Designing a minibinder for a Halococcus universal stress protein

A threonine on a beta strand marks this site on the target, a UspA-like universal stress protein from Halococcus. It hydrogen-bonds to the backbone of a 79-residue minibinder, which lays its third strand alongside. All structures and binding outcomes here come from computation, and none has been tested by experiment.

Target sequence: MYDHVLLPTDGSEAAMDAENEAFEITTTNDATLHVLFVVDETAGPLNVRGGDERFEEAESEGEETVSEIVDRATEAGVEDVTDVVRRGVPHEEILDYADEYCDLVVMGTRGRSGLDRQLLGSVTEKVVRRSNPSVLTVRVGSEGT

Starting binder: MFNVKFFEDDDKKFLLMESEDGKYLIRANIDNYPEALKELSGFEGIAKVSFDKDEDGRAVVVITGDDFPSDLKIPLLNR

The two are predicted to dock like this:
């Protein structure tokens, strides 16, 4: 089996449609699914007192998020799943992981604050532009919402 | 229907496929798919793109349009 599928997530509900596409591609190809949460080291409270505690909270939330996604992947029939939490600049961590370990990146078209139908989130746009593996982006907002 | 555009970046050849309804955007490296390169080099236009499986059960995108003599299949996963 040659195939490794990366599913980066920021914990937003926008990513759930990307999950379903990733699960189906993974099972169809008997691939390994990599679920990656990146704690954004450039965001928020790095320059305030208590910054380390905020990172630990974000890492804990990331671990819960990837664990929930792993549970859903297992229910969807994914046999091989790896969950990963990293700290760094999100698009850099995603690109590095994908380049080293993966053959396809599946992402949502919008991140945590995306409201516009046509705009990619800044992380998604940077990954799409620079990824060596192919990138499939999936937009949230299909029927169930 | 997708807006389909061929481009080169760092000596690699890519296909960008953006659905008109905004639901999908696919950027695929096509360096290793000579049939796709033959038909898609320099292409910019609208085509039908659908998700399917090839004969080995692998996930592909299928590009169909009047500009192509036959359907073009591009794997989603690199091989």
């Amino acid at each position: 089996m040659y195939d490794h599928v990366l599913l980066p997530t920021d914990g937003s509900e926008a990513a759930m449609d990307a999950e379903n596409e990733a699960f189906e591609i993974t099972t169809t190809n008997d691939a390994t699914l990599h679920v990656l949460f990146v704690v954004d080291e450039t965001a928020g409270p790095l320059n305030v007192r208590g910054g380390d505690e905020r990172f630990e909270e974000a890492e804990s939330e990331g671990e819960e998020t990837v664990s929930e996604i792993v549970d859903r992947a297992t229910e969807a029939g994914v046999e091989d799943v790896t969950d990963v939490v990293r700290r760094g600049v999100p698009h850099e961590e995603i690109l590095d992981y994908a380049d080293e370990y993966c053959d396809l990146v599946v992402m949502g078209t919008r991140g945590r604050s995306g409201l516009d139908r046509q705009l990619l989130g800044s992380v998604t746009e940077k990954v799409v532009r620079r990824s060596n593996p192919s990138v499939l982006t999936v937009r949230v907002g299909s029927e169930g919402t | 229907m997708f807006n389909v555009k061929f481009f080169e970046d760092d000596d690699k050849k890519f296909l960008l496929m953006e659905s008109e309804d905004g639901k999908y955007l696919i950027r695929a490296n096509i360096d290793n798919y000579p049939e796709a390169l033959k038909e898609l080099s320099g292409f910019e236009g609208i085509a039908k793109v659908s998700f399917d499986k090839d004969e080995d059960g692998r996930a592909v995108v299928v590009i169909t349009g009047d500009d192509f003599p036959s359907d073009l299949k591009i794997p989603l996963l690199n091989r």

The threonine is target T137. At the outset, binder K23, L25 and R27 pair through their backbones with target R139, T137 and V135, respectively. Binder K53 and A59 meet the helix carrying target T28 and N29, while binder L76 and L77 reach from a loop to target L104. Each candidate edits the running best, initially the starting binder. Below, residues belong to the binder unless marked as the target's.

1. Q: F14, in strand 2, grazes target S131, and Y24, in strand 3, rests against target V138. What does F14T+Y24T do? A: The modelled interface deteriorates sharply, and no reliable pose emerges. Threonine suits strands but covers much less surface than an aromatic ring, so lost packing is a plausible cause. The effect cannot be divided between the edits.

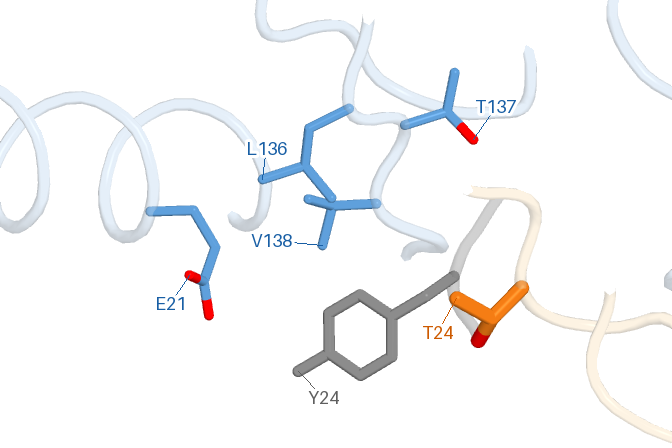
Y24T is overlaid on the earlier design's pose, with the old side chain gray, the new one orange, and target E21, L136, T137 and V138 blue. The close-ups each come from a single predicted structure, whose polar contacts are dashed; a bond that most other predictions lack is treated as absent in the text.

2. Q: K12, in strand 2, hydrogen-bonds to target N132, while Y24 lies against target V138. How does K12Y+Y24F fare? A: It is disfavored by the calculation, which cannot place the binder with confidence. Position 24 keeps its ring but loses its hydroxyl, and position 12 loses a flexible, charged donor. Either loss might matter.

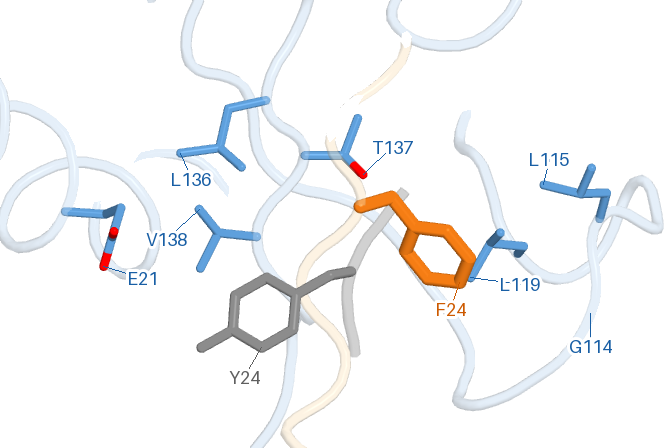
Y24F is shown with target residues including E21, L136, T137 and V138.

3. Q: L25, in strand 3, bonds to target T137 through its backbone. What follows from L25V? A: The edit is expected to reduce affinity, and the binder's placement becomes uncertain. Valine offers the same backbone groups, so the side chain probably matters too: it may be too short to reach nearby nonpolar target surface.

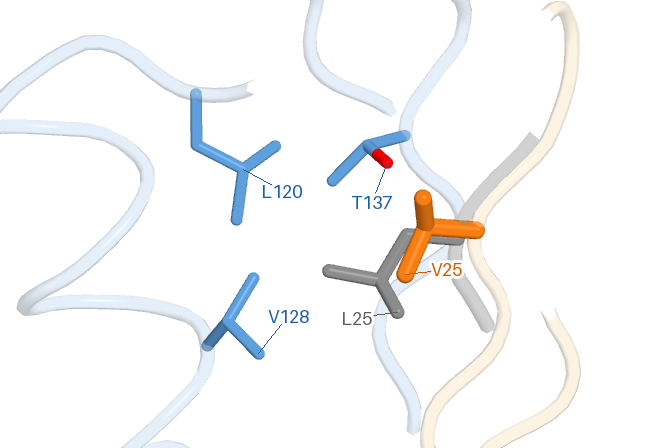
L25V appears beside target L120, V128 and T137.

4. Q: R27, in strand 3, pairs with target V135, lies along target V128 and R129, and hydrogen-bonds to their backbone. What happens with R27Y? A: It is computed to be unfavorable, with no dependable pose. Target V128 and R129 sit near a helix end, where carbonyl oxygens are available to a flexible, positive donor. A rigid, neutral tyrosine probably serves them less well.

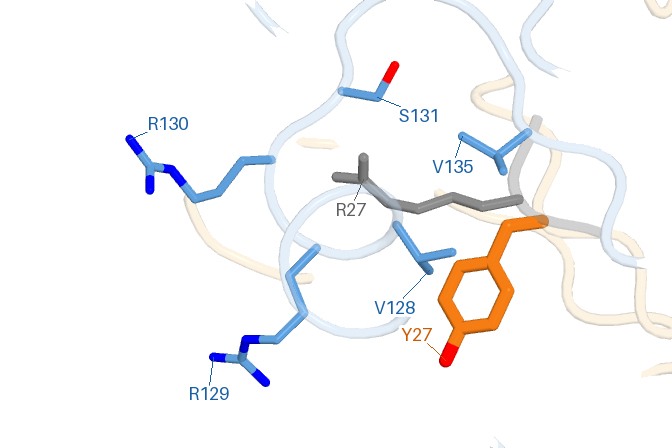
R27Y is drawn with target V128, R129, R130, S131 and V135.

5. Q: L25K puts a long, charged side chain on the residue paired with target T137. How does the model respond? A: The modelled interface deteriorates, leaving no trustworthy contacts to inspect. With target L120 and V128 nearby, the cost may come from bringing a charge into nonpolar surroundings.

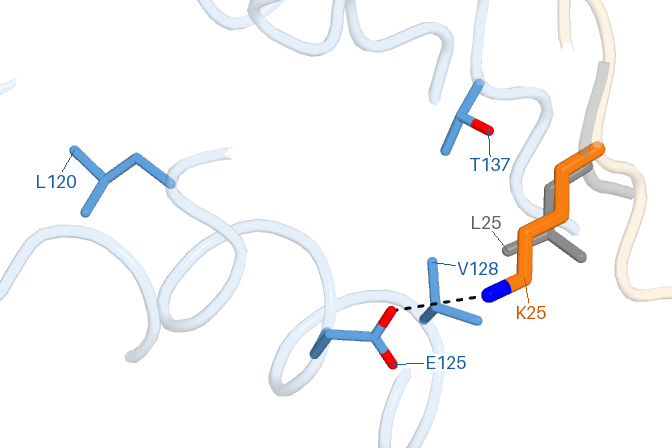
L25K is shown near target L120, E125, V128 and T137.

6. Q: L25 pairs with target T137, and K53, in strand 4, leans on target T28. What comes of L25F+K53L? A: The pair is disfavored by the calculation, and the pose is unresolved. Taken with the valine and lysine results, this suggests that leucine's shape matters at position 25, although K53L could also be responsible.

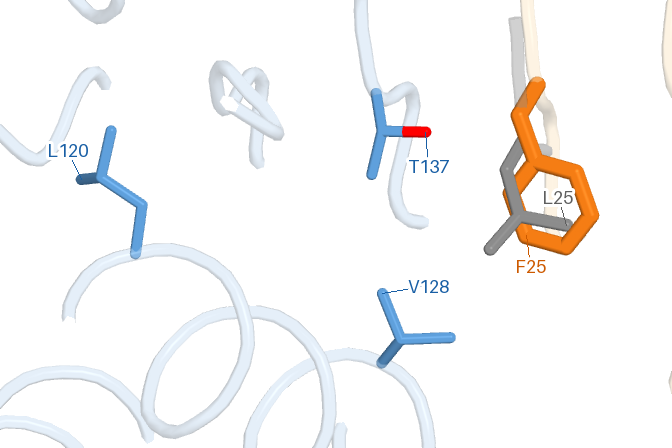
L25F appears with target L120, V128 and T137.

7. Q: Y24 contacts target V138, while G57, in strand 5, skims target T28 and N29. What is the effect of Y24S+G57S? A: It is expected to reduce affinity. S24 only brushes target T137, and S57 does the same to target T28. L25 gains packing against target T137, and the backbone of binder N29 bonds to target S134. These gains apparently fail to offset the loss of a large side chain at 24, of glycine's flexibility at 57, or both.

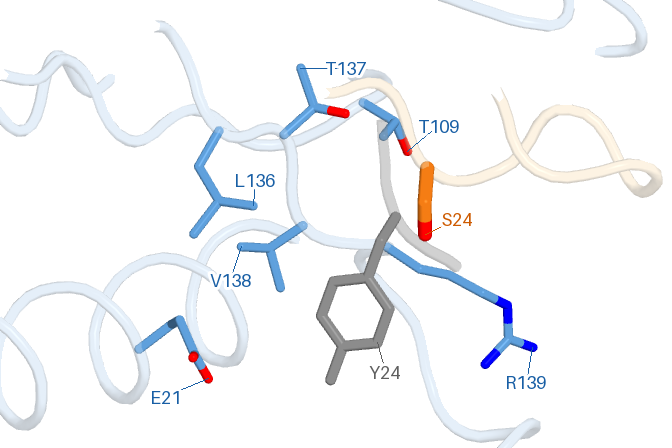
Y24S is drawn with target residues including E21, L136, T137 and V138.

8. Q: A28, in strand 3, lightly touches target S134, and K53 rests on target T28. Where does A28N+K53L lead? A: The combination is computed to be unfavorable and yields no convincing pose. Both candidates containing K53L have fallen behind, but neither isolates it. Asparagine, being polar and a poor strand former, may also contribute.

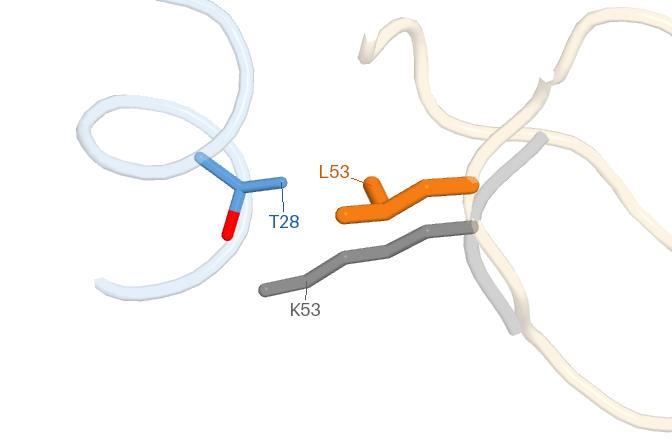
K53L is shown next to target T28.

9. Q: A28 has only glancing contact with target S134, and A59, in strand 5, bonds through its backbone to target N29. What does A28L+A59M do? A: The modelled interface improves, and this candidate becomes the running best. M59 keeps the backbone bond and packs against target I25 and T28, while L28 still only grazes target S134. Elsewhere, K23 reaches target S142, and the backbone of binder N29 bonds to target S134. Methionine's flexible, nonpolar chain plausibly suits the helix face, though L28 may share the credit.

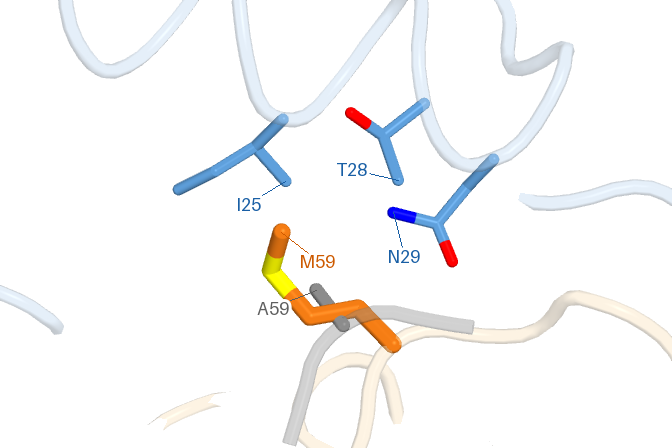
A59M appears with target I25, T28 and N29.

10. Q: In the running best, loop residue L76 nestles against target I25 and L104. How does L76Y fare? A: It is strongly disfavored by the calculation, and the binder has no reliable placement. This aliphatic patch between a target helix and strand probably fits leucine much better than a longer, flat side chain tipped with a hydroxyl.

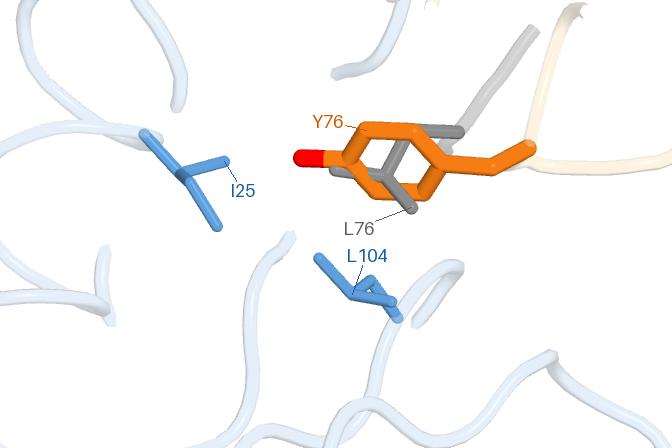
L76Y is drawn beside target I25 and L104.

11. Q: In the same loop, L77 contacts target D3, V5, N29 and L104, and N78 pairs with the backbone of target D103. What follows from L77H+N78F? A: The edits are expected to reduce affinity greatly, and no credible pose remains. Polar histidine may spoil leucine's packing, or phenylalanine may displace the loop; this candidate cannot tell the two apart.

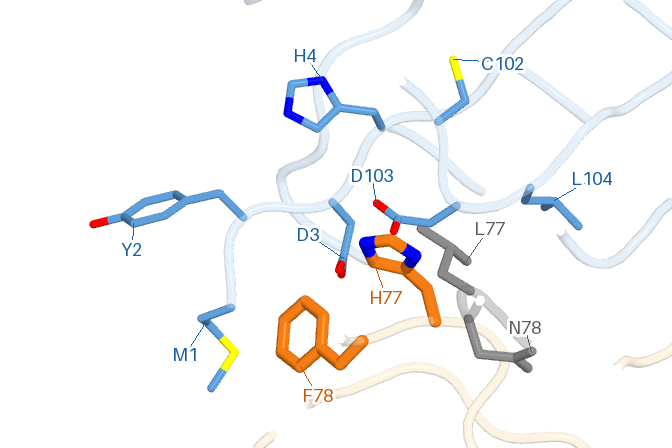
L77H+N78F is overlaid on the earlier design's pose, near target residues including D3, C102, D103 and L104.

12. Q: L28 skims target S134, and loop residue D56 has no lasting contact with the target. What happens with L28G+D56E? A: The modelled interface deteriorates. The edited positions touch the target as little as before, but K23 loses target S142, and binder N29 loses its backbone bond to target S134. Both contacts arrived with A28L+A59M, so glycine may be loosening a strand that leucine supported, although D56E is not ruled out.

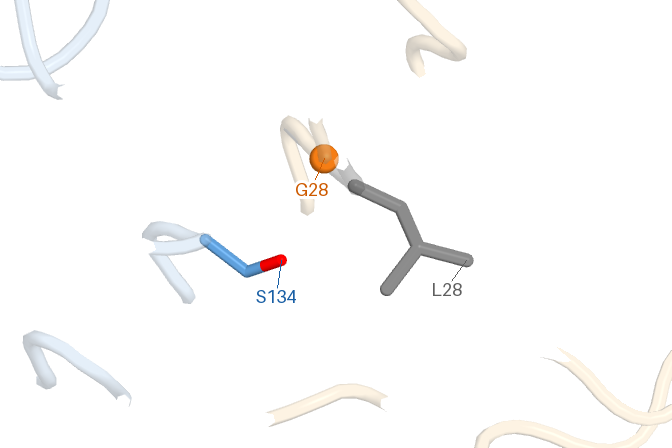
L28G is shown with target S134.

13. Q: Loop residue K23 pairs with target R139 and touches target S142. R79, at the chain's end, bonds to the backbone of target C102 and forms a salt bridge with target D103. What comes of K23F+R79F? A: It is computed to be unfavorable, and the pose shifts. F23 keeps the backbone pairing and packs against target T109 and R139, but F79 makes no stable contact. R27 loses its bond to target R129, M59 its packing with target I25, and N78 its pairing with target D103. Removing the positive charge may release the tail from an acidic patch, though either edit could drive the shift.

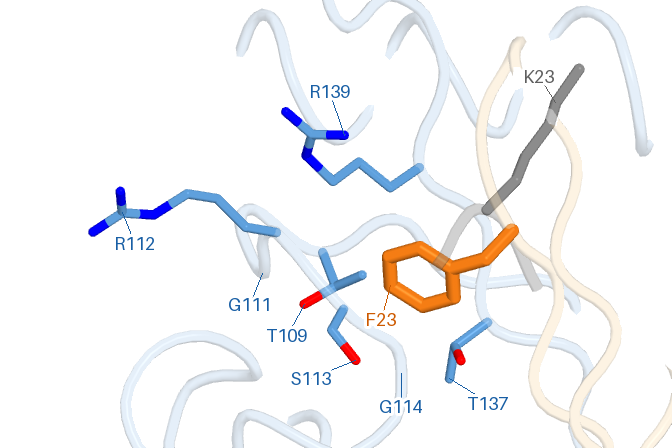
K23F appears with target residues including T109, T137 and R139.

14. Q: R27 now bonds to the backbone of target V128, R129 and S131, and R58, in strand 5, forms a salt bridge with target D3. How does the model respond to R27L+R58E? A: The pair is heavily disfavored by the calculation, with no dependable pose. Leucine's side chain cannot donate hydrogen bonds, and glutamate puts a negative charge near an aspartate. Both are plausible costs, of unknown relative size.

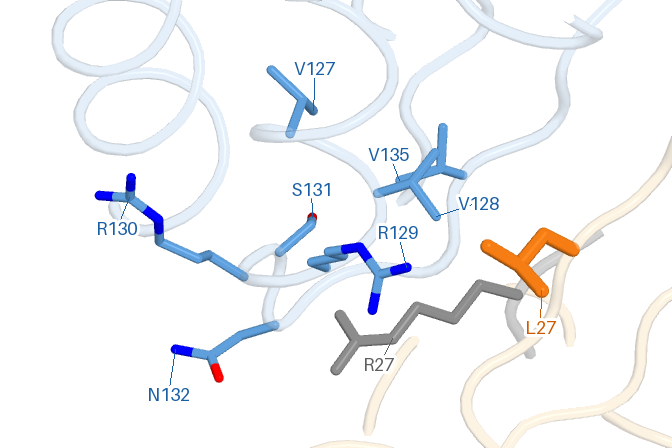
R27L is drawn with target residues including V128, R129, S131 and V135.

15. Q: K23 meets target R139 and S142, while L76 sits against target I25 and L104. What is the effect of K23T+L76Y? A: The modelled interface deteriorates severely, and the binder's position is uncertain. L76Y alone was enough for a large setback, so it probably accounts for much of this one. Little can be inferred about threonine at 23.

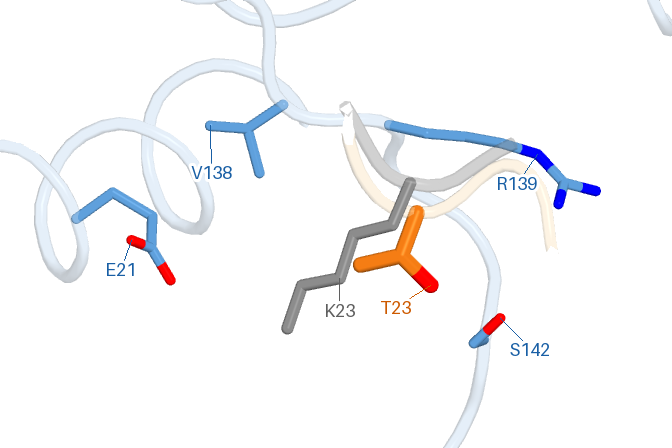
K23T is shown near target E21, V138, R139 and S142.

16. Q: R27 lies along target V128, R129 and R130 and bonds to the backbone around that helix end. What does R27K do? A: It is expected to enhance affinity and joins the running best. K27 retains the bonds to target V128, R129 and S131 and the pairing with target V135, but packs only against target V128. K23 loses target S142, and N78 loses its pairing with target D103. Lysine preserves the positive donor that tyrosine and leucine lack, and its compact ammonium group may fit the clustered carbonyls better than arginine's broad tip.

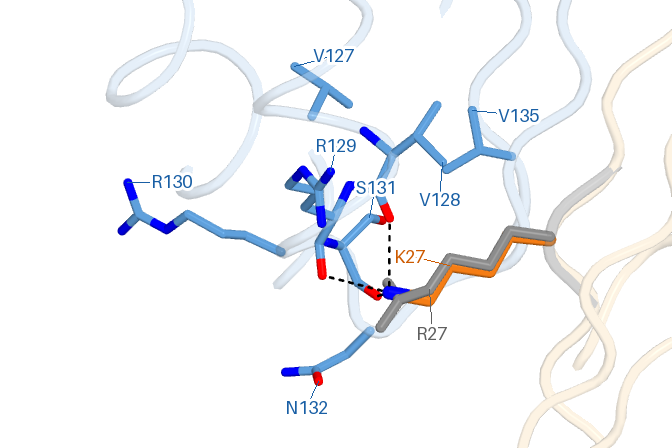
R27K appears with target residues including V128, R129, R130, S131 and V135.

17. Q: F7, in strand 1, makes no persistent contact with the target. Where does F7I lead? A: Predicted affinity is essentially unchanged, and the edit is not kept. I7 also stays clear of the target. N78 regains its pairing with target D103, and R79 forms a salt bridge to the same residue, so added contacts need not mean a better prediction.

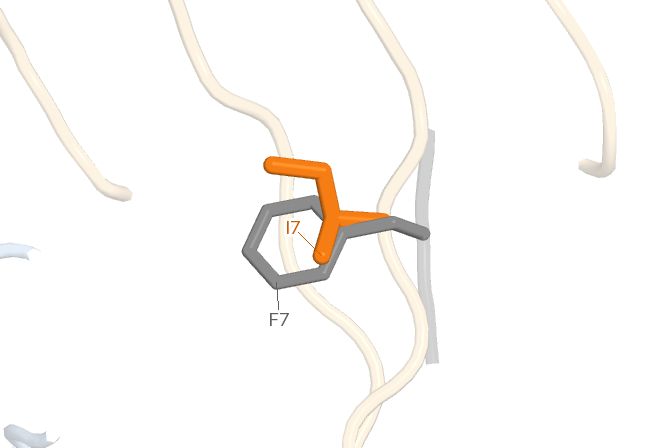
F7I is shown with no target residue close enough to draw.

18. Q: Y24 rests on target L136 and V138. Binder N29, also in strand 3, bonds to the backbone of target N132 and, through its own backbone, to target S134. How does Y24M+N29F fare? A: It is computed to be about neutral, and the running best stands. M24 packs against target L136 alone. F29 keeps the backbone bond and trades its side-chain bond for packing against target N132, P133 and S134. L25 gains target V128 and K27 a backbone bond to target S134, while K12 and M59 lose packing with target N132 and N29, respectively. Gains and losses may simply cancel.

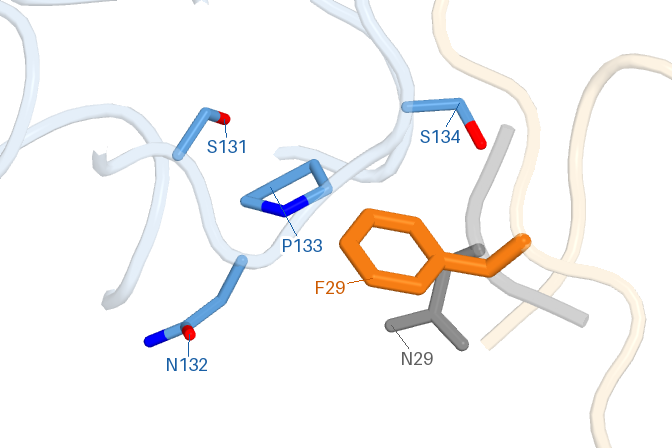
N29F is drawn with target S131, N132, P133 and S134.

19. Q: Neither F2, in strand 1, nor E39, in helix 1, touches the target consistently. What follows from F2W+E39I? A: It is strongly favored by the calculation and becomes the running best. Neither new residue makes steady contact, yet K23 now packs against target V138, Y24 reaches target E21, and N78 pairs again with target D103. The contacts do not explain so large a gain. One or both edits might steady the binder's own fold and so position its binding surface.

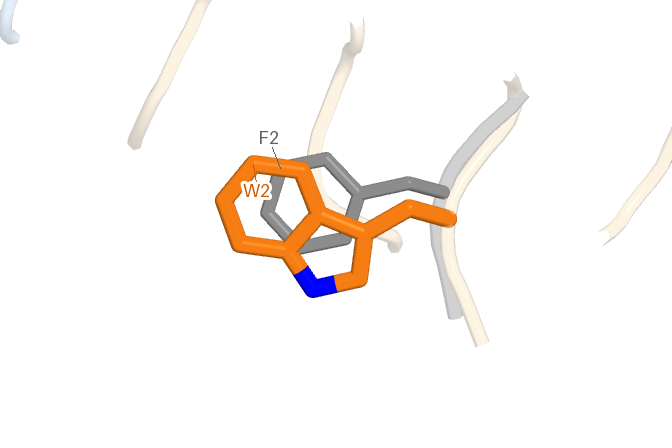
F2W is shown with no target residue near enough to include.

The best design overall is candidate 19, which carries F2W+R27K+A28L+E39I+A59M. Its modelled interface is far better than the starting one and is predicted with confidence.

Final binder: MWNVKFFEDDDKKFLLMESEDGKYLIKLNIDNYPEALKILSGFEGIAKVSFDKDEDGRMVVVITGDDFPSDLKIPLLNR

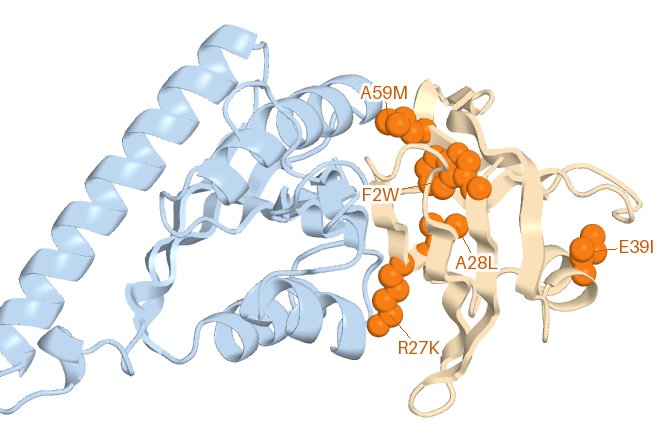
The final complex shows the target in pale blue and the binder in pale orange, with side chains that differ from the start as orange spheres.

The predictions favor a binder that pairs its backbone with the target strand from V135 to R139, using positions 23, 25 and 27. Leucine is preferred at 25, where it finally packs against target L120. Position 27 wants a flexible, positive donor for the backbone of target V128, R129 and S131, with lysine ahead of arginine. A large side chain seems useful at 24: tyrosine covers target L136 and V138 and hydrogen-bonds to target E21, while methionine is tolerated alongside N29F.

Beside that strand, the favored design puts aliphatic side chains on nonpolar surface: M59 on target I25 and T28, L76 on target I25 and L104, and L77 on target V5 and L104. Positive residues meet the acidic rim, R58 at target D3 and R79 at target D103. Hydrophobic residues at 2, 28 and 39 also belong to favored candidates despite little or no target contact, though none is tested alone.

The calculations argue most directly against valine or lysine at 25 and tyrosine at 27 or 76. With less certainty, because the edits come in pairs, they also discourage small polar residues at 24, glycine or asparagine at 28, leucine at 53, histidine at 77, and removing the positive charges at 27, 58 and 79.